# Side-chain chemistry at an antibody interface with an SH3b domain

A surface that mixes charged groups, exposed backbone and aromatic rings poses a difficult chemical problem. Its polar groups give up water when covered and need replacement partners, while its rings need close nonpolar packing. The target here, an SH3b domain-containing protein from Nitrospirota, presented such a surface to an antibody Fv.

Target sequence: MRDVDGDVHWIYKKLITKKYKCAVVKTDTANVRTGPGTGYGQNSFSPAQKYDSFKIVQTKSSWVKVVDEFGDRGWIFKNLLWIQ

Starting design: VH: QVQLQQSDAELVKPGASVKISCKASGYTGRRNIIHWVKQKPEQGLEWIGYINVRNGLIKYNEKFKGKATLTADKSSSTAYMQLNSLTSEDSAVYFCKMKHMHYWGQGTTLTVSS VL: DIVMTQSQKFMSTSLGNRVSVTCKASQNVDDAVAWFQQKPGQSPKTLIYSASKRESGVPDRFTGSGSGTDFTLTINNVQSEDLAEYFCQQSEDERLTFGGGTKLEIK

This is the structural model for those sequences.
Amino acid sequence: MRDVDGDVHWIYKKLITKKYKCAVVKTDTANVRTGPGTGYGQNSFSPAQKYDSFKIVQTKSSWVKVVDEFGDRGWIFKNLLWIQ
Amino acid sequence: QVQLQQSDAELVKPGASVKISCKASGYTGRRNIIHWVKQKPEQGLEWIGYINVRNGLIKYNEKFKGKATLTADKSSSTAYMQLNSLTSEDSAVYFCKMKHMHYWGQGTTLTVSS
Amino acid sequence: DIVMTQSQKFMSTSLGNRVSVTCKASQNVDDAVAWFQQKPGQSPKTLIYSASKRESGVPDRFTGSGSGTDFTLTINNVQSEDLAEYFCQQSEDERLTFGGGTKLEIK
């Protein structure tokens, strides 16, 4: 089970040592979908929880394709994320 | 140490069904997604599907729809795979795996004999 | 469906040599590739994930490289305990698709 302090520390470490944009879930939950749109179903680890962190690998319109440190991938609506 | 503990080997008759279990012992993480994999020597490894033990979301390889049924018991952190209408082509070793933590179960050998 | 191809089914080498096992995806899978070692009678063991990240406890003589469609597992300074079968696996689409395997012999 991931705790909030561990998530924050992991995010900062990734940002400092890996040159890529990150997304953090700002809502209590965020659906993670198989494609960029509300018409796509949920993926295997949906929903993401508040403070879950991701690397951004693609943006399409208001949707962001993310990957986590485990290599699991999905699409999240942009407005559910803090993006840096 | 986290282990995926699978149920014992099965010897069954054609036409029967079998239910294989996979228990995640010692695992305390929130993400609990169990993949099932079939291994035959000449056919290699085949993905059957996954189940999210937390919320019941399931995805099947189309090849195994109707053959396999995935279920889970969240309270015991146990995933199950039922295989139906067994034939000799179903004789294989079946593994569960937790992809994100890189754990594999020890395998469950299924032998379907006349 | 994404197909993962390991063109060499068998490879033979000597202790201390370097060997490379290749895997090709039928379409772009980014870095969503893992490599497994399987010894006779055992379950697979993860060596590499995300194309190039070494699993904890795996010797640094195992390295993974590649992205997109072409992937390589390199074993430097081959040891006797490396006698095994090696599989690649993609997970870009949340489906697991495995290569056919490469059996490594050590003479």

The prefixes H: and L: mark the antibody's heavy and light chains, each numbered sequentially, and target residues carry no prefix. All structures and outcomes were computed, with no measurement of binding behind them.

In the starting model, the heavy chain lay against the S44–S46 loop and F70 and reached the acids D52, D68 and D72. The light chain met K65, R73 and the same loop. Each trial altered the best design so far, the incumbent, and was compared with it.

## 1. H:H100P

H:H100P, in CDR-H3, scored below the starting design and was discarded. Proline packed against F70 as histidine had, and H:M101, H:H102 and L:Y49 gained contacts there, while H:R31 lost its own. These shifts did not clearly explain the decline.

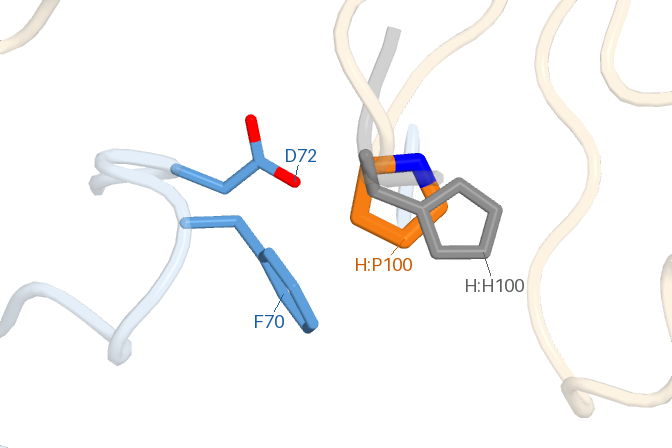
H:H100P near F70 and D72, with the old side chain gray, the new one orange and target residues blue. Here and below, any dashes link polar atoms that lie close in one sampled model; the text follows the consensus of the predictions, so the two can differ.

## 2. L:E94D

L:E94D, in CDR-L3, scored above the incumbent and was retained. Aspartate preserved the packing against N43 and S44 and the hydrogen bonds to the backbone and side chain of S44, and it added packing against T34. Being one methylene shorter, it may have fitted the same charge more snugly against the loop.

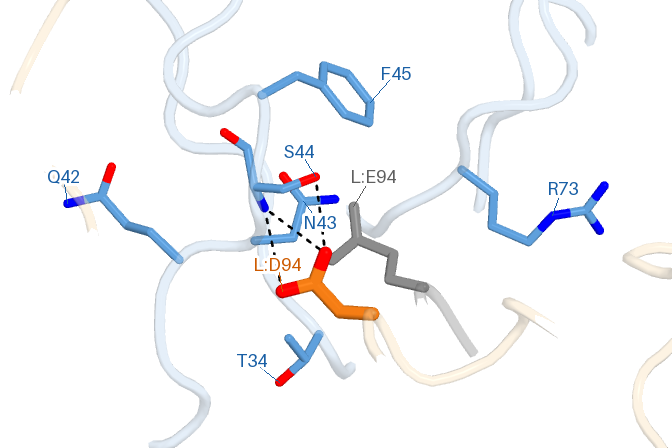
L:E94D with T34, N43 and S44.

## 3. H:K99Q

The CDR-H3 substitution H:K99Q also scored above the incumbent and was carried forward. Lysine had formed a salt bridge with D72, whereas glutamine hydrogen-bonded to both D72 and S44. H:H100 gained a hydrogen bond to D72, H:H102 one to the F70 backbone, and H:R31 a salt bridge with D52, although L:D94 lost its packing on S44. An amide, able both to donate and to accept, probably suited this polar junction better than a charge.

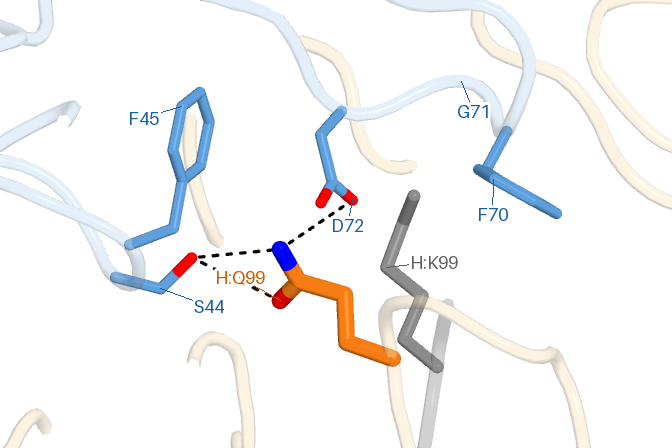
H:K99Q with S44, F70 and D72.

## 4. H:I33L and H:N55Q

Together, H:I33L in CDR-H1 and H:N55Q in CDR-H2 scored far below the incumbent and were dropped. Leucine kept isoleucine's contact with S44 but lost F45. The longer glutamine only grazed S46 and P47, giving up asparagine's bond to the S46 backbone, and H:Q99 lost its hydrogen bonds. Either change of shape could have disturbed the fit.

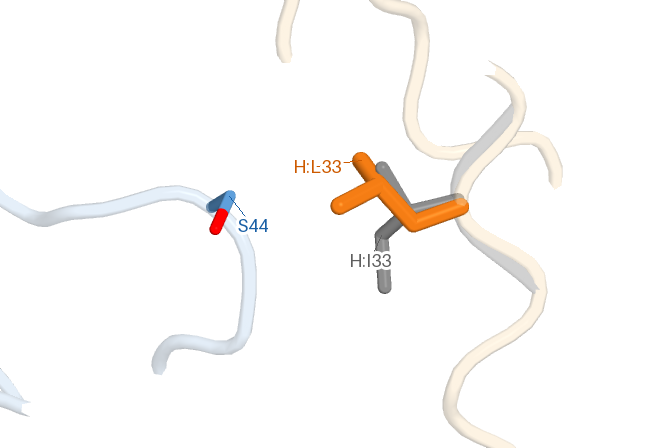
H:I33L near S44, with the old binder laid onto the new pose.

## 5. H:H100P in the new background

This time H:H100P scored level with the incumbent, and histidine stayed. Proline retained the F70 packing but could not hydrogen-bond to D72. H:Q99 gained packing on D72, while H:H102 lost packing on F70 and L:Y49 its bond to the E69 backbone. Proline's effect apparently depended on its surroundings.

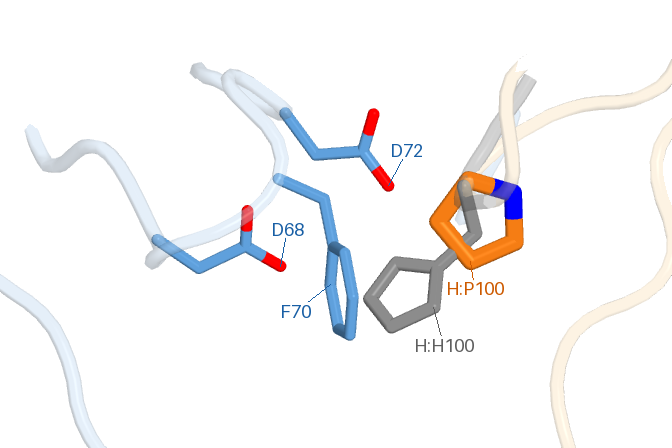
H:H100P with D68, F70 and D72.

## 6. H:R54L and H:H102R

Pairing H:R54L in CDR-H2 with H:H102R in CDR-H3 left the score essentially unchanged, and neither was kept. H:R54 had only brushed the F45–Q49 stretch, whereas H:H102 had packed on F70 and bonded to its backbone. Neither replacement held a steady contact. The salt bridge from H:R31 to D52 also disappeared, so the unchanged outcome suggested that these interactions were dispensable or compensated.

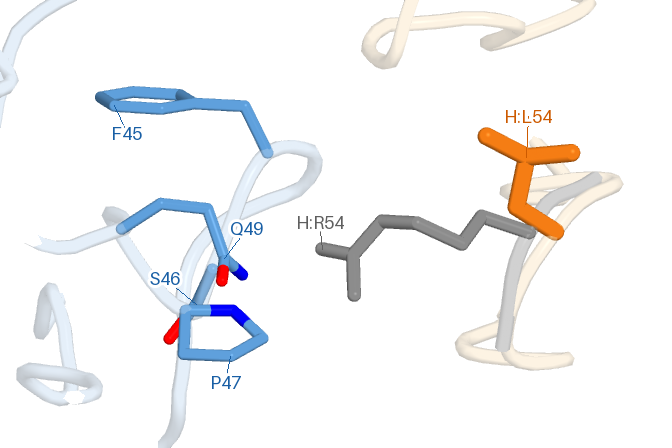
H:R54L beside F45, S46, P47 and Q49.

## 7. H:R31M

H:R31M, in CDR-H1, scored far below the incumbent and was rejected. Arginine had rested on F45 while forming salt bridges with D52, D68 and D72, but methionine made no lasting contact. H:R30 picked up D68 without rescuing the design. The clustered carboxylates evidently needed the charge and hydrogen-bond donors of a guanidinium group at this position.

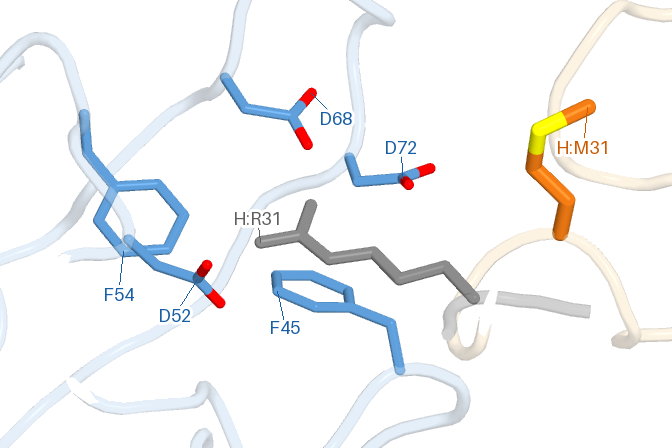
H:R31M with F45, D52, D68 and D72.

## 8. L:D94Q

With L:D94Q the design scored below the incumbent, so aspartate remained. Glutamine still touched N43 and bonded to the S44 backbone, but lost T34 and the bond to the S44 side chain. Since glutamate had made that bond and also missed T34, charge plausibly favored the hydroxyl interaction and shortness the packing.

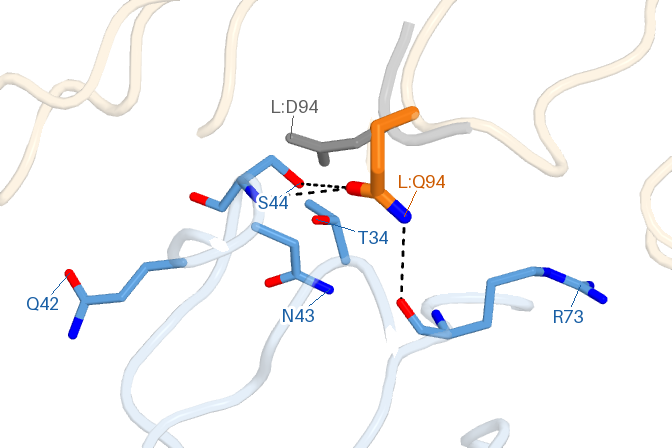
L:D94Q with T34, N43 and S44.

## 9. H:I33V and H:M101L

The combination of H:I33V and H:M101L scored above the incumbent, and both were adopted. Valine packed on S44 and F45 as isoleucine had, and leucine replaced methionine against F70 in CDR-H3. Smaller or less flexible side chains may have made these contacts more economically, but the unchanged partners neither explained the gain nor showed which substitution produced it.

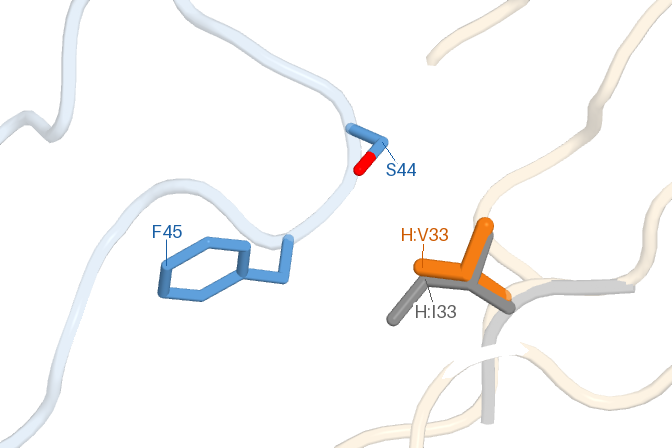
H:I33V against S44 and F45.

## 10. H:N52V and L:K53Y

H:N52V in CDR-H2, made with L:K53Y in CDR-L2, scored far below the incumbent, and both were abandoned. Valine touched S44 but lacked the amide that had bonded to its backbone. H:N55 lost its bond to S46, though H:R54 gained one, and H:V33 lost F45. L:K53 had merely skimmed E69, and tyrosine did the same at Y20 and K55. Disruption along the loop was the likelier cause, though it was not isolated.

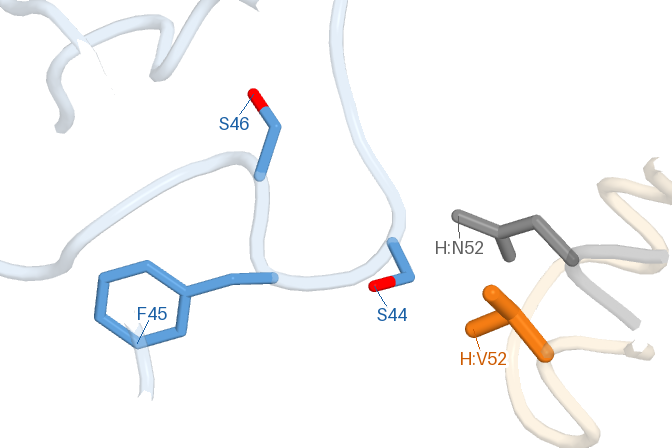
H:N52V with S44, F45 and S46.

## 11. H:R30T and L:D31E

H:R30T in CDR-H1 and L:D31E in CDR-L1 jointly scored about the same as the incumbent, which stood. Threonine reduced the packing on Q49 to a glancing touch, and glutamate scarcely met R73, with which aspartate had formed a salt bridge. Neither interaction appeared essential.

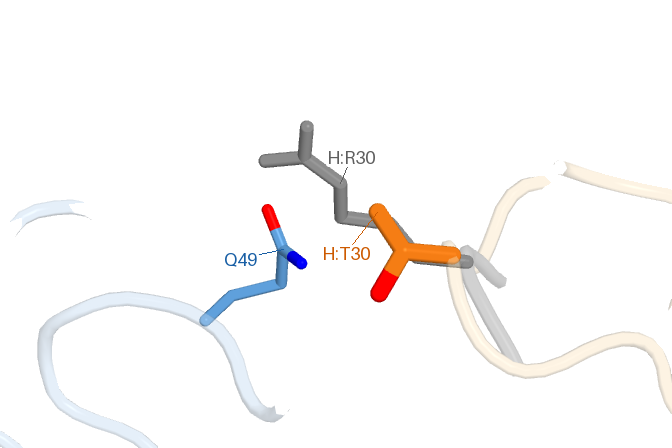
H:R30T near Q49.

## 12. H:R30T

Alone, H:R30T again matched the incumbent's score and was set aside. The close contact with Q49 faded as before. This implied that L:D31E had also been roughly neutral in the preceding pair.

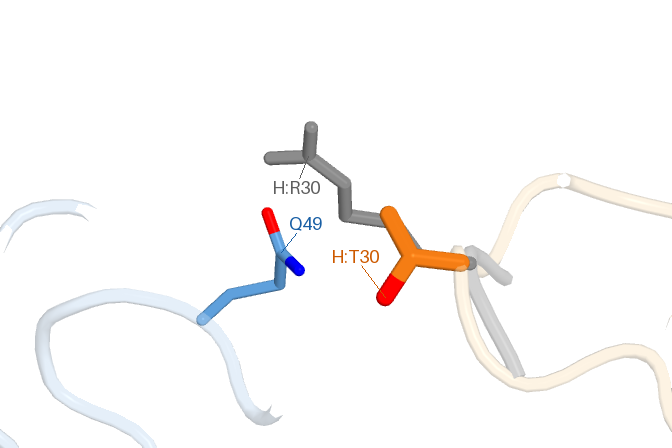
The single substitution H:R30T beside Q49.

## 13. H:R31S and H:Y50H

A design carrying H:R31S and the CDR-H2 substitution H:Y50H scored far below the incumbent and went no further. Serine lost F45 and the whole acidic cluster, while histidine kept tyrosine's packing on S44 without its backbone hydrogen bond. H:R30 took up contacts with F45 and D68, to little avail. Given trial 7, losing H:R31 could have sufficed, leaving the cost of H:Y50H unknown.

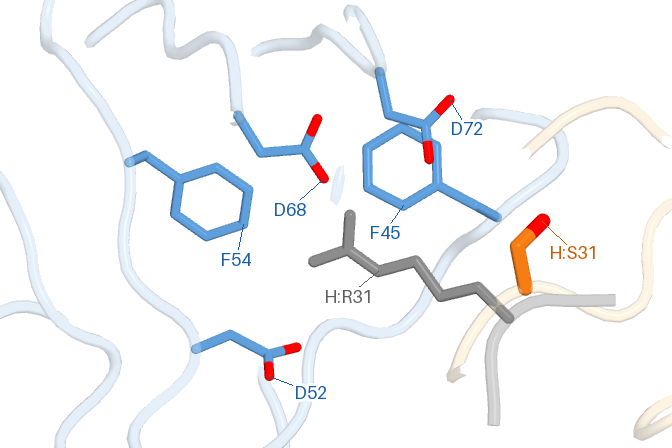
H:R31S with F45, D52, D68 and D72.

## 14. H:N32L

H:N32L, in CDR-H1, made no appreciable difference to the score and was not kept. Neither asparagine nor leucine steadily touched the target, which probably explained the tolerance despite the position's closeness to H:R31.

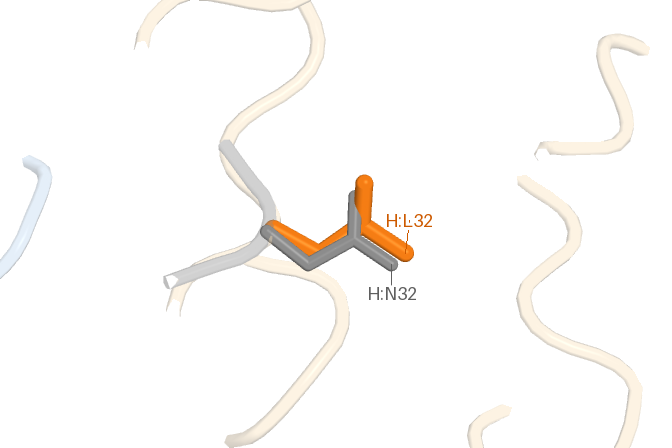
H:N32L, with no target residue close enough to be drawn.

## 15. H:R30S

H:R30S scored on a par with the incumbent and did not replace it. Like threonine, serine largely relinquished Q49, while H:R54 gained a bond to the S46 backbone. The arginine at H:30 again seemed to contribute little.

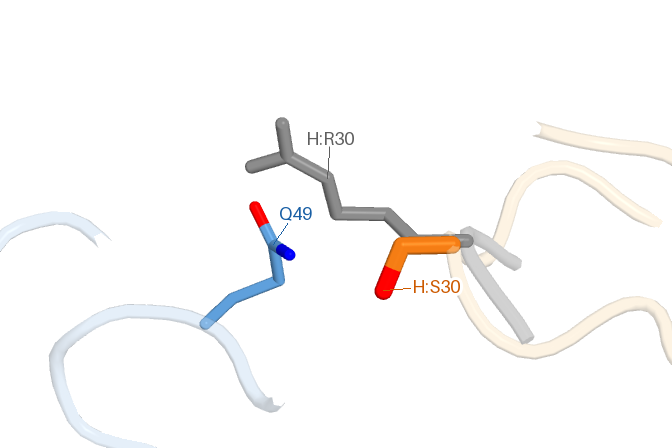
H:R30S near Q49.

## 16. H:R54Y

The score held steady with H:R54Y, and arginine was retained. In the incumbent, H:R54 hydrogen-bonded to the P47 backbone. Tyrosine found no stable partner, though H:R30 gained a bond to Q49. The lost bond was probably peripheral.

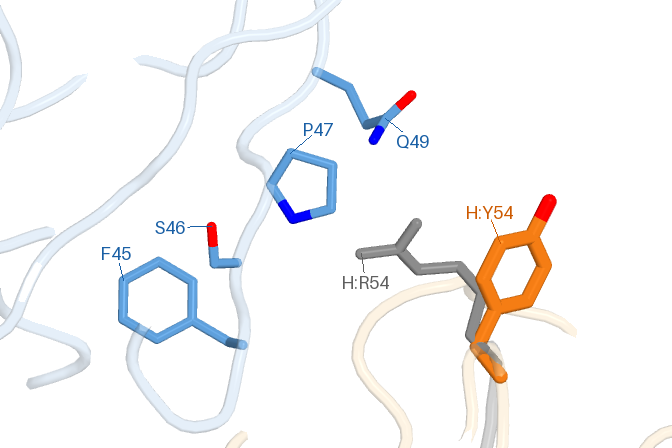
H:R54Y beside F45, S46, P47 and Q49.

## 17. L:D31P

L:D31P scored below the incumbent and was discarded. Proline exchanged the salt bridge with R73 for packing, while L:D30 lost its salt bridge with K65 and L:D94 its bond to the S44 side chain. Because glutamate had forfeited the R73 bridge without evident cost, the penalty more likely arose from proline's backbone constraint or the removal of negative charge.

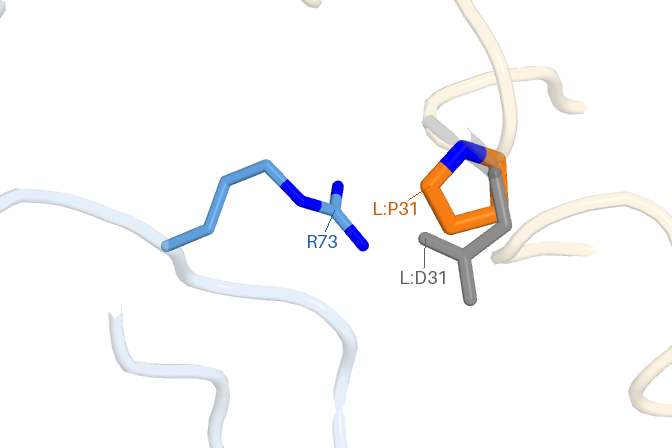
L:D31P against R73.

## 18. H:R54H

H:R54H scored neither above nor below the incumbent, which remained in place. Histidine lost the bond to the P47 backbone and formed no steady contact. Like leucine and tyrosine, it suggested a permissive position at the rim.

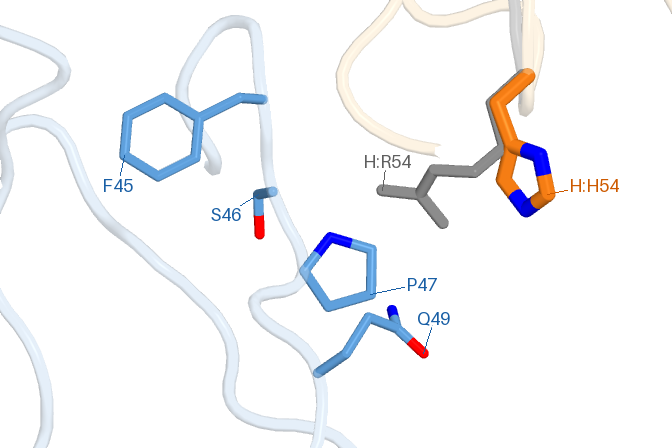
H:R54H beside F45, S46, P47 and Q49.

## The final design and the preferences of the site

The best design emerged from trial 9 and carried L:E94D, H:K99Q, H:I33V and H:M101L. It scored far above the starting design, and its interface was predicted with confidence.

Final design: VH: QVQLQQSDAELVKPGASVKISCKASGYTGRRNVIHWVKQKPEQGLEWIGYINVRNGLIKYNEKFKGKATLTADKSSSTAYMQLNSLTSEDSAVYFCKMQHLHYWGQGTTLTVSS VL: DIVMTQSQKFMSTSLGNRVSVTCKASQNVDDAVAWFQQKPGQSPKTLIYSASKRESGVPDRFTGSGSGTDFTLTINNVQSEDLAEYFCQQSEDDRLTFGGGTKLEIK

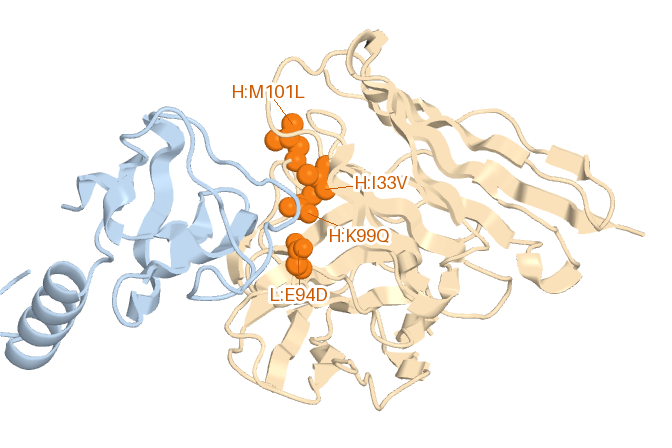
The final complex, with the target pale blue, the binder pale orange and side chains that differ from the start as orange spheres.

The predictions favored, most clearly, an arginine at H:31, lying on F45 and engaging D52, D68 and D72. The neighboring arginine at H:30 was no substitute. Between S44 and D72 they preferred glutamine to lysine at H:99, and against T34, N43 and S44 they preferred a short acid at L:94.

The S44–S46 backbone appeared to need well-placed polar partners, supplied by H:Y50, H:N52 and H:N55, although each was tested only within a pair. The aromatic rings were suited by compact hydrophobic residues, with valine at H:33 against F45 and leucine at H:101 against F70. Light-chain acids complemented K65 and R73, while H:30, H:32 and H:54 tolerated the changes tried.

The models thus argued against removing the charge at H:31 or L:94, against stripping hydrogen bonds from the loop backbone, and against proline at L:31 or, less consistently, at H:100.